The target is a DUF2293 domain-containing protein from Hyphomicrobiales, possibly a single domain of it: MSKFTYDIAAEHIRRKHPGCPDFVVHYFATEIATRSWQRASLGKAVGITMQNYLRHYMTDYDGLLLSGLGRKEARARVQPLVHAMLAIWKREPTLHTDRLGDDAHGRAGISNDPE

The starting design is a 77-residue minibinder: MEEEEKEIEIIKEALKYMLKKLKEKIKSNPSLSGLLGKIEGLQELVEKMISEDEFDKFGELLSLIFEFQLVVKAGSQ

The site is largely helical. Binder helix 1 lies against target P80, L81, A84, M85 and I88 and reaches M58, T59 and D60. Binder helix 3 shares part of that surface and covers the target aromatics F23, Y27, F28, Y53, Y57 and W89. All structures and binding effects here are computed rather than measured, so they may be mistaken. Each variant is made from, and compared with, the best design so far, called the baseline.

What does I10Y/Q69N, spanning helices 1 and 3, do to the starting design? It ranks about the same, so the baseline stays. The larger Y10 keeps target P80 but loses L81, while the shorter N69 keeps target M58 but loses Y57. Those contacts may matter little here, though the pairing could hide opposing effects.

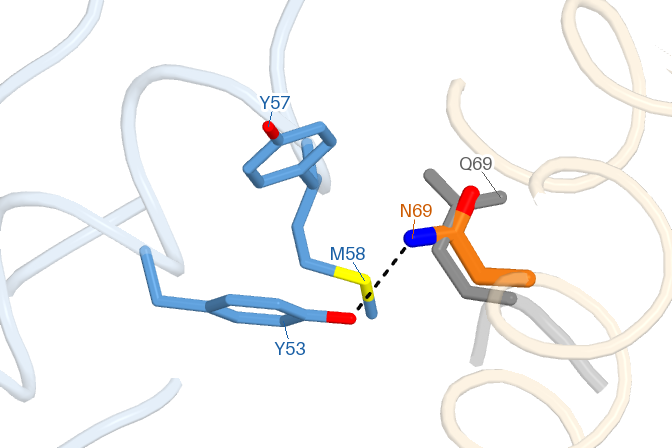
Q69N beside target Y53, Y57 and M58, with the old side chain gray, the new one orange and target residues blue. Dashes in these pictures mark polar contacts in a single prediction; some don't hold up in repeat predictions, and the text doesn't count them.

How does Y17W in helix 1 fare? Predicted binding is about level, and Y17 remains. Tyrosine rests against target T59 and D60 and hydrogen-bonds to D60. Tryptophan offers a larger ring without the hydroxyl, but its placement is too uncertain to interpret.

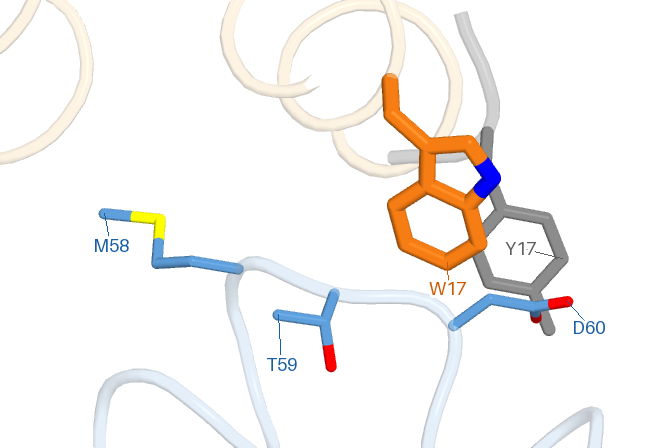
Y17W with target M58, T59 and D60.

What follows from D56E in helix 3? The rank is much the same, and the replacement is dropped. It lengthens the side chain while preserving the negative charge, and neither version touches the target consistently in this baseline.

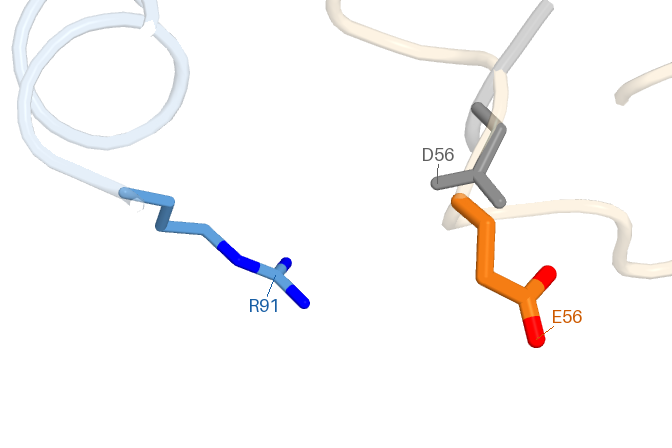
D56E shown with target R91.

Where does Q69N/K73R, both in helix 3, place? It ranks alongside the baseline and is not kept. Beforehand, binder Q69 lies against target Y57 and M58, while K73 touches target Y57 and hydrogen-bonds to Y27. Neither new side chain can be placed reliably, so the fate of those contacts is unknown.

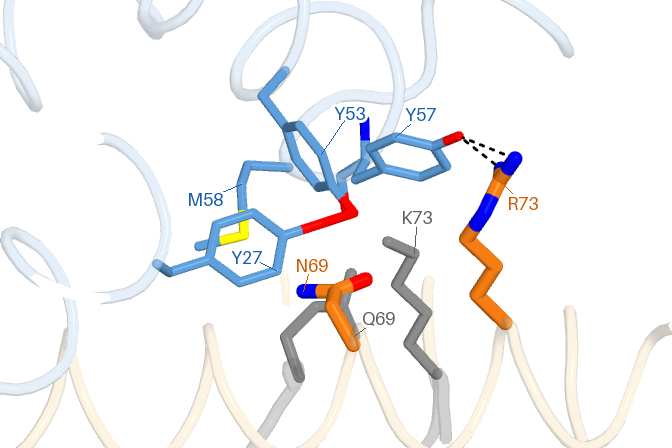
Q69N/K73R with target Y27, Y53, Y57 and M58.

What happens with F66W in helix 3? The variant is expected to be a weaker binder, so F66 stays. The phenylalanine nestles among target F23, V24, Y27, F28, Y53, M58 and W89. Tryptophan may be too bulky for this hydrophobic pocket, although there is no dependable pose to confirm that.

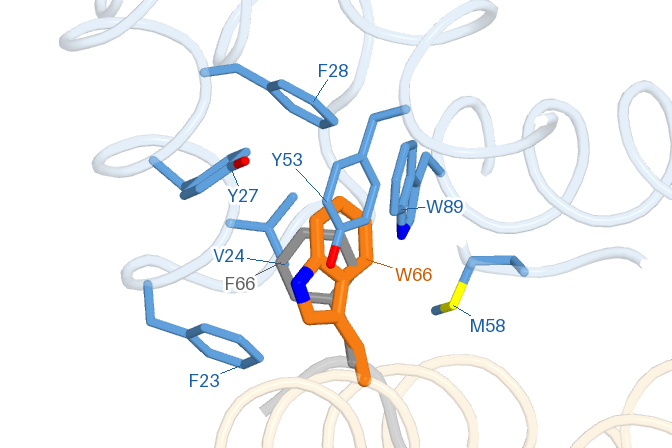
F66W among target F23, V24, Y27, F28, Y53, M58 and W89.

How does the helix 3 pair S63N/E67R compare? It ranks higher and becomes the baseline. Binder S63 touches only target F23, whereas N63 also reaches target P21 and hydrogen-bonds to W89. Position 67 stays against target F23 despite its reversed charge. The longer reach of the asparagine amide is a plausible cause, but neither replacement is tested alone.

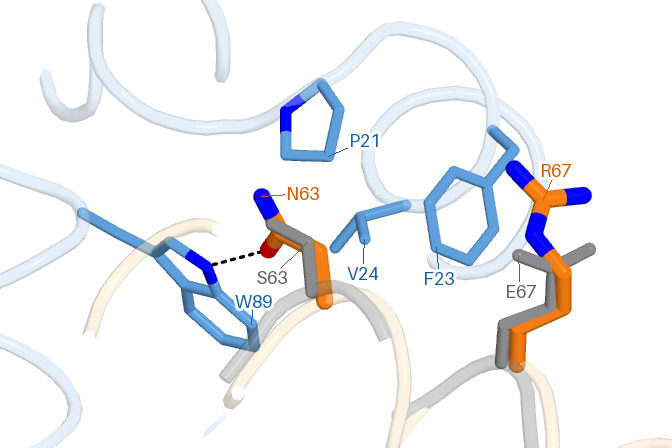
S63N/E67R with target P21, F23, V24 and W89.

What is the effect of L62F in helix 3? A stronger binder is expected, and F62 is carried forward. Like leucine, it contacts target M85, I88 and W89, and its broader ring probably fills that nonpolar patch better. Nearby, binder Q69 gains contact with target Y53 and M58, binder K73 meets Y53, and binder F66 loses target Y27.

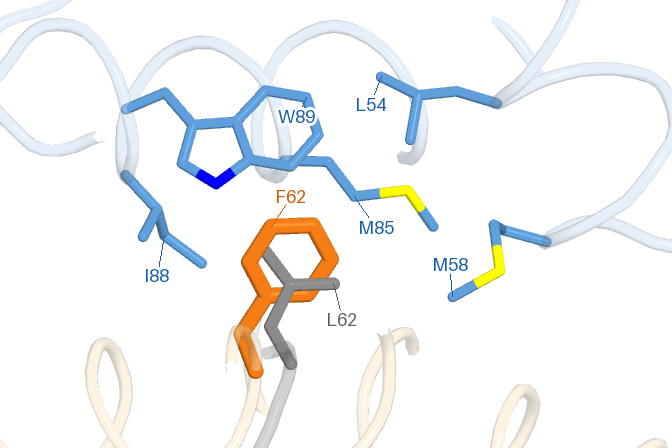
L62F with target L54, M58, M85, I88 and W89.

What comes of E60I/L70F, also in helix 3? This variant ranks lower and is discarded. Binder position 60 has no lasting target contact in either form. Binder L70 spans target F23, Y27 and Y53, but F70 retains only Y27, although binder Q69 gains a hydrogen bond to Y53. The rigid ring may fit less well than leucine, yet a cost from E60I cannot be excluded.

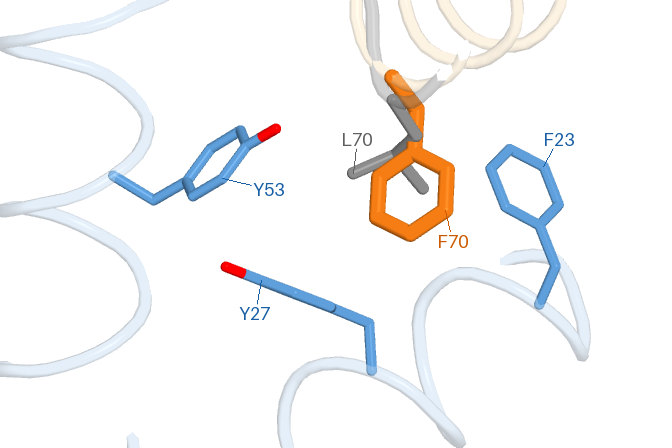
L70F beside target F23, Y27 and Y53.

How does the design respond to E13K in helix 1? Expected binding is essentially unchanged, and E13 remains. Neither side chain holds a steady contact with the target, which may explain why reversing the charge is tolerated.

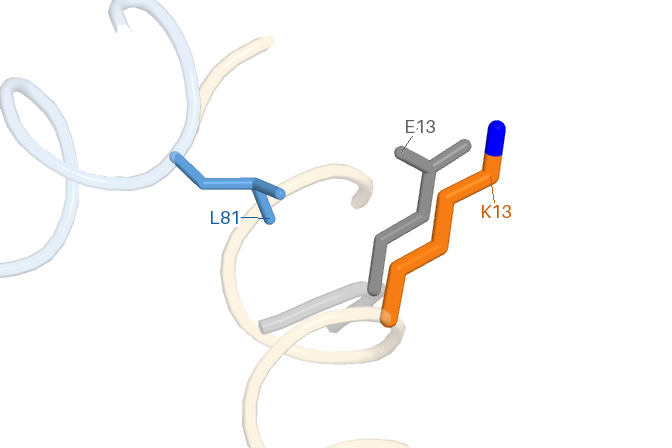
E13K shown with target L81.

Where does Q69H in helix 3 land? It ranks higher, making H69 part of the baseline. Histidine preserves glutamine's contacts with target Y53, Y57 and M58 and adds a hydrogen bond to Y53. A polar ring seems well suited to these tyrosines, since it can both pack and hydrogen-bond. The binder also shifts, taking its I10 off target A84 and its L70 off target Y53.

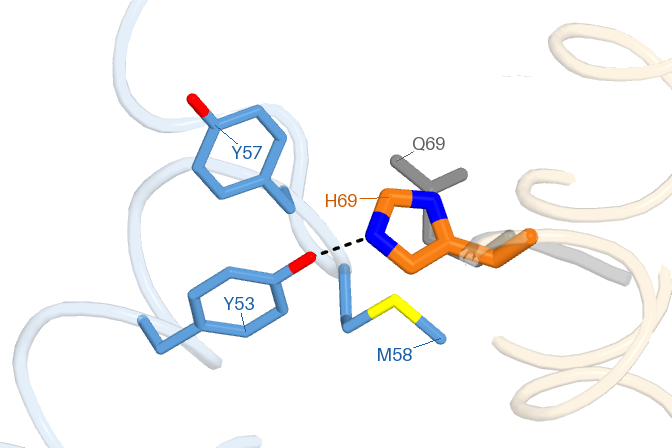
Q69H with target Y53, Y57 and M58.

What does A14V/K73R, in helices 1 and 3, bring? The variant is expected to be a stronger binder, and both replacements are kept. V14 extends alanine's contact with target L81 to M85. Where K73 simply leans on target Y53 and Y57, R73 hydrogen-bonds to Y27, Y53 and Y57 while still lying against Y57. Binder I10, I11 and Y17 pick up target A84, I88 and M58, respectively, though Y17 loses its bond to target D60. Because K73R brings no gain alongside Q69N, the benefit may come from valine's added bulk, from arginine working beside H69, or from both.

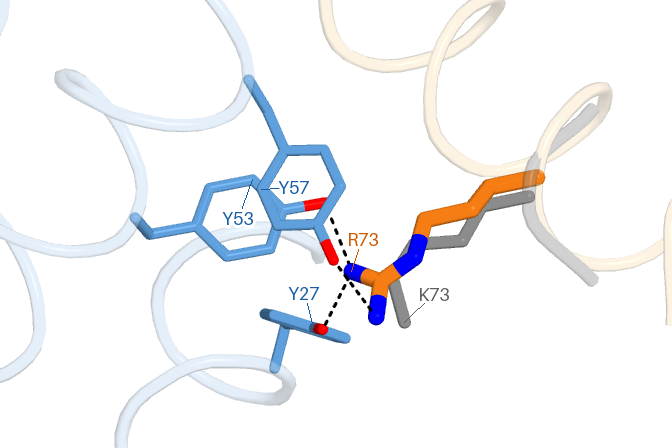
K73R beside target Y27, Y53 and Y57.

How does E60D in helix 3 turn out? It ranks level with the baseline, which keeps E60. The glutamate now reaches target L95, and the shorter aspartate gives up that contact, suggesting that it contributes little.

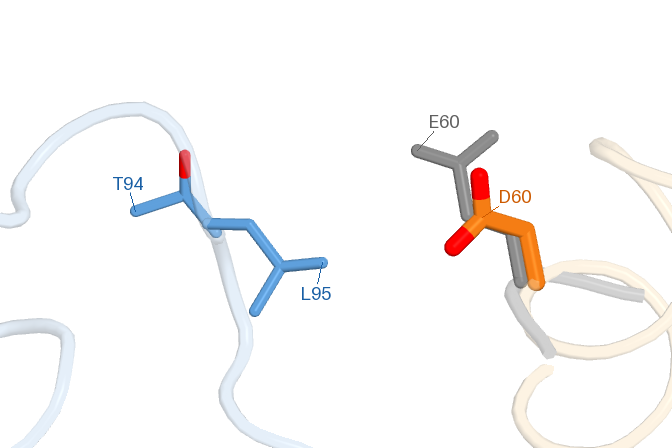
E60D with target T94 and L95.

What results from V46F in helix 2? It ranks higher and is adopted. Neither residue makes a persistent target contact, and the only addition is binder E13 against target L81. The contacts do not readily explain the gain, though the larger side chain might alter packing among the binder's own helices.

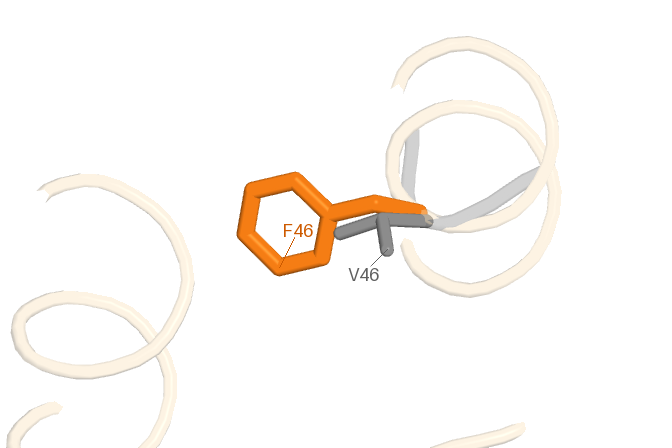
V46F, with the old binder laid onto the new pose and no target residue close enough to draw.

How does E7N in helix 1 compare? It is expected to bind about as well, and E7 stays. In this baseline the glutamate forms a salt bridge with target R91, while the shorter, neutral asparagine finds no regular partner. That particular charge pair appears dispensable.

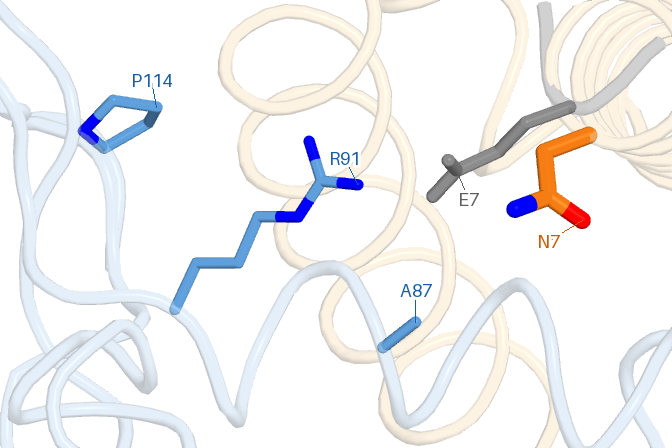
E7N with target A87, R91 and P114.

What does S31K in helix 2 do? The rank holds about steady, and the baseline is unchanged. Although the binder's pose moves, neither serine nor the longer, positively charged lysine engages the target consistently.

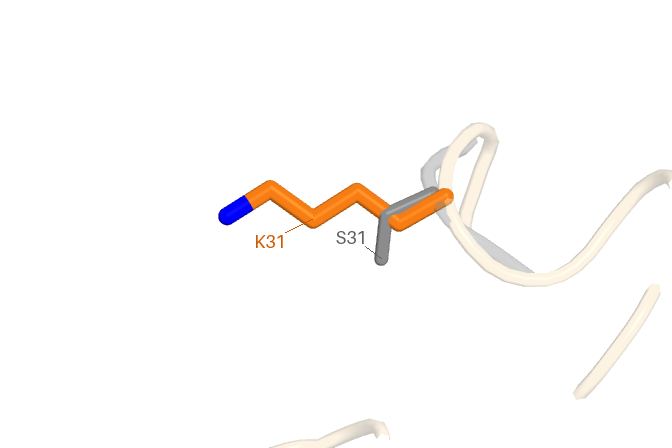
S31K, with no target residue near enough to show.

Where does Y17F in helix 1 place? It ranks about equal, so tyrosine is retained. Phenylalanine still covers target M58, T59 and D60 but lacks the hydroxyl that bonds to the T59 backbone. Together with Y17W, this suggests that various aromatic rings serve here and that the hydrogen bond is optional.

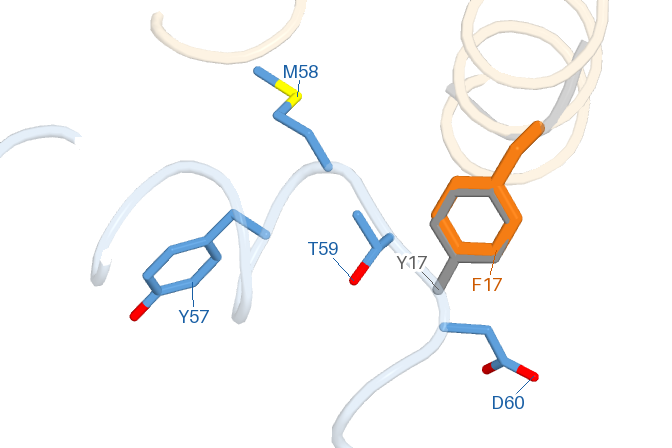
Y17F with target Y57, M58, T59 and D60.

What happens with E4D/I8A/I10N/G59A, across helices 1 and 3? The combination is expected to be a stronger binder and becomes the baseline. Binder D4 newly grazes target R91, position 8 still has no steady contact, and N10 keeps target P80 and L81 but loses A84. The methyl group of A59 settles against target I88, which glycine only brushes. As the pose shifts, binder E7 hydrogen-bonds to target H83 and touches A84, and binder I11 reaches target M85. Alanine also favors a helix more than glycine does, but no single replacement can be credited.

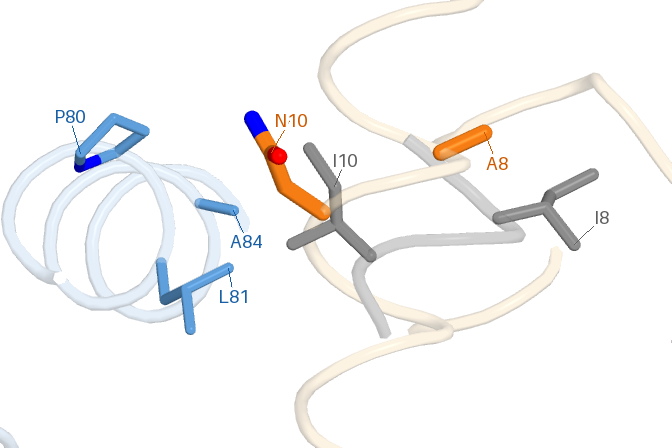
I10N and I8A with target P80, L81 and A84.

How does M18V/F66K, in helices 1 and 3, fare? It ranks far lower and is rejected. V18 still touches target M58. K66 keeps most of phenylalanine's neighbors, losing target V24 and adding a hydrogen bond to Y53. Elsewhere, binder E7 and F55 lose target A84 and binder Y17 loses its bond to target T59, while binder L70 regains target Y53. Burying a charge in a hydrophobic pocket is probably costly, but shortening residue 18 may contribute too.

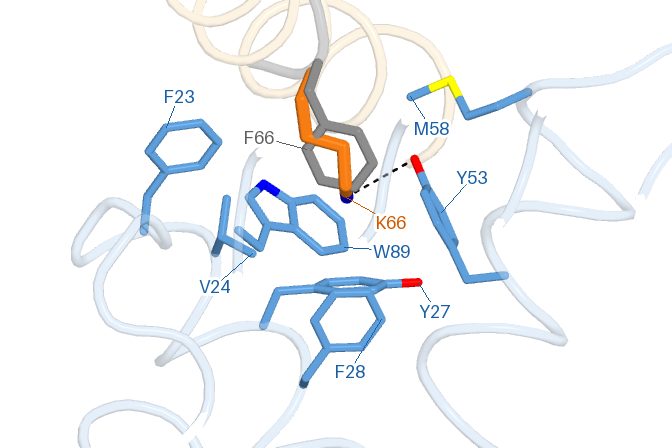
F66K among target F23, V24, Y27, F28, Y53, M58 and W89.

What is the effect of M18S in helix 1? A far weaker binder is expected, and M18 stays. Methionine lies against target M58, which the small, polar serine scarcely reaches. The hydrogen bonds from binder E7 and Y17 to target H83 and T59 disappear, as does binder F55's contact with target A84. A bond from Y17 to target D60 and new packing of binder L70 and R73 against target Y53 apparently cannot compensate. The long nonpolar side chain may support both the interface and the binder's own fold.

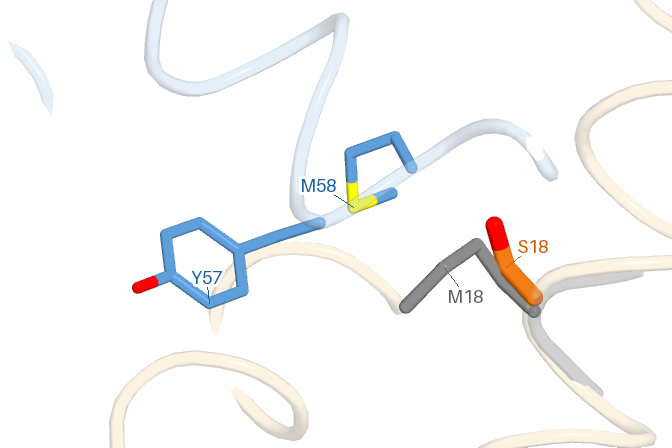
M18S beside target Y57 and M58.

The best design overall ranks far higher than the start and has a confidently predicted interface. It carries E4D/I8A/I10N/A14V/V46F/G59A/L62F/S63N/E67R/Q69H/K73R.

Its sequence is: MEEDEKEAENIKEVLKYMLKKLKEKIKSNPSLSGLLGKIEGLQELFEKMISEDEFDKFAELFNLIFRFHLVVRAGSQ

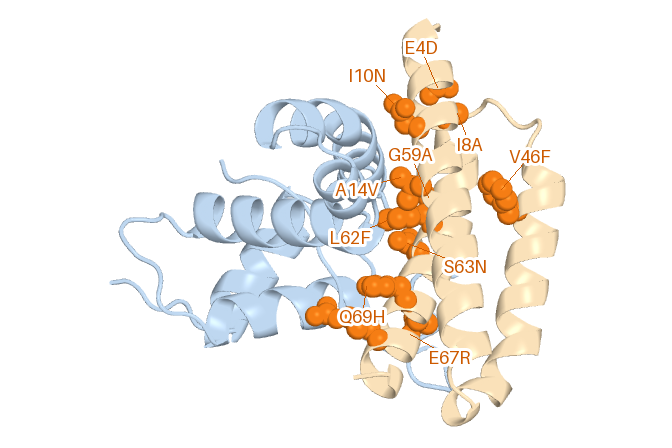
The whole final complex, with the target pale blue, the binder pale orange and side chains that differ from the start as orange spheres.

Against this target, the predictions favor a hydrophobic center bordered by hydrogen bonds. The center uses binder F66 in the aromatic pocket, F62 against target M85, I88 and W89, and the long M18 on target M58. Nonpolar binder I11, V14, F55 and A59 cover the target helix running through L81 and I88, and any of the tested aromatics serves at position 17. At the border, the favored design offers H69 and R73 to the target's tyrosines and N63 to target W89, though only H69's benefit is isolated. Away from the interface, phenylalanine is preferred to valine at binder position 46.

The predictions argue against serine at binder position 18 and tryptophan at 66 and, less certainly because they come in pairs, against M18V, F66K, E60I and L70F. Isolated changes to peripheral charged or polar residues make little difference to predicted binding.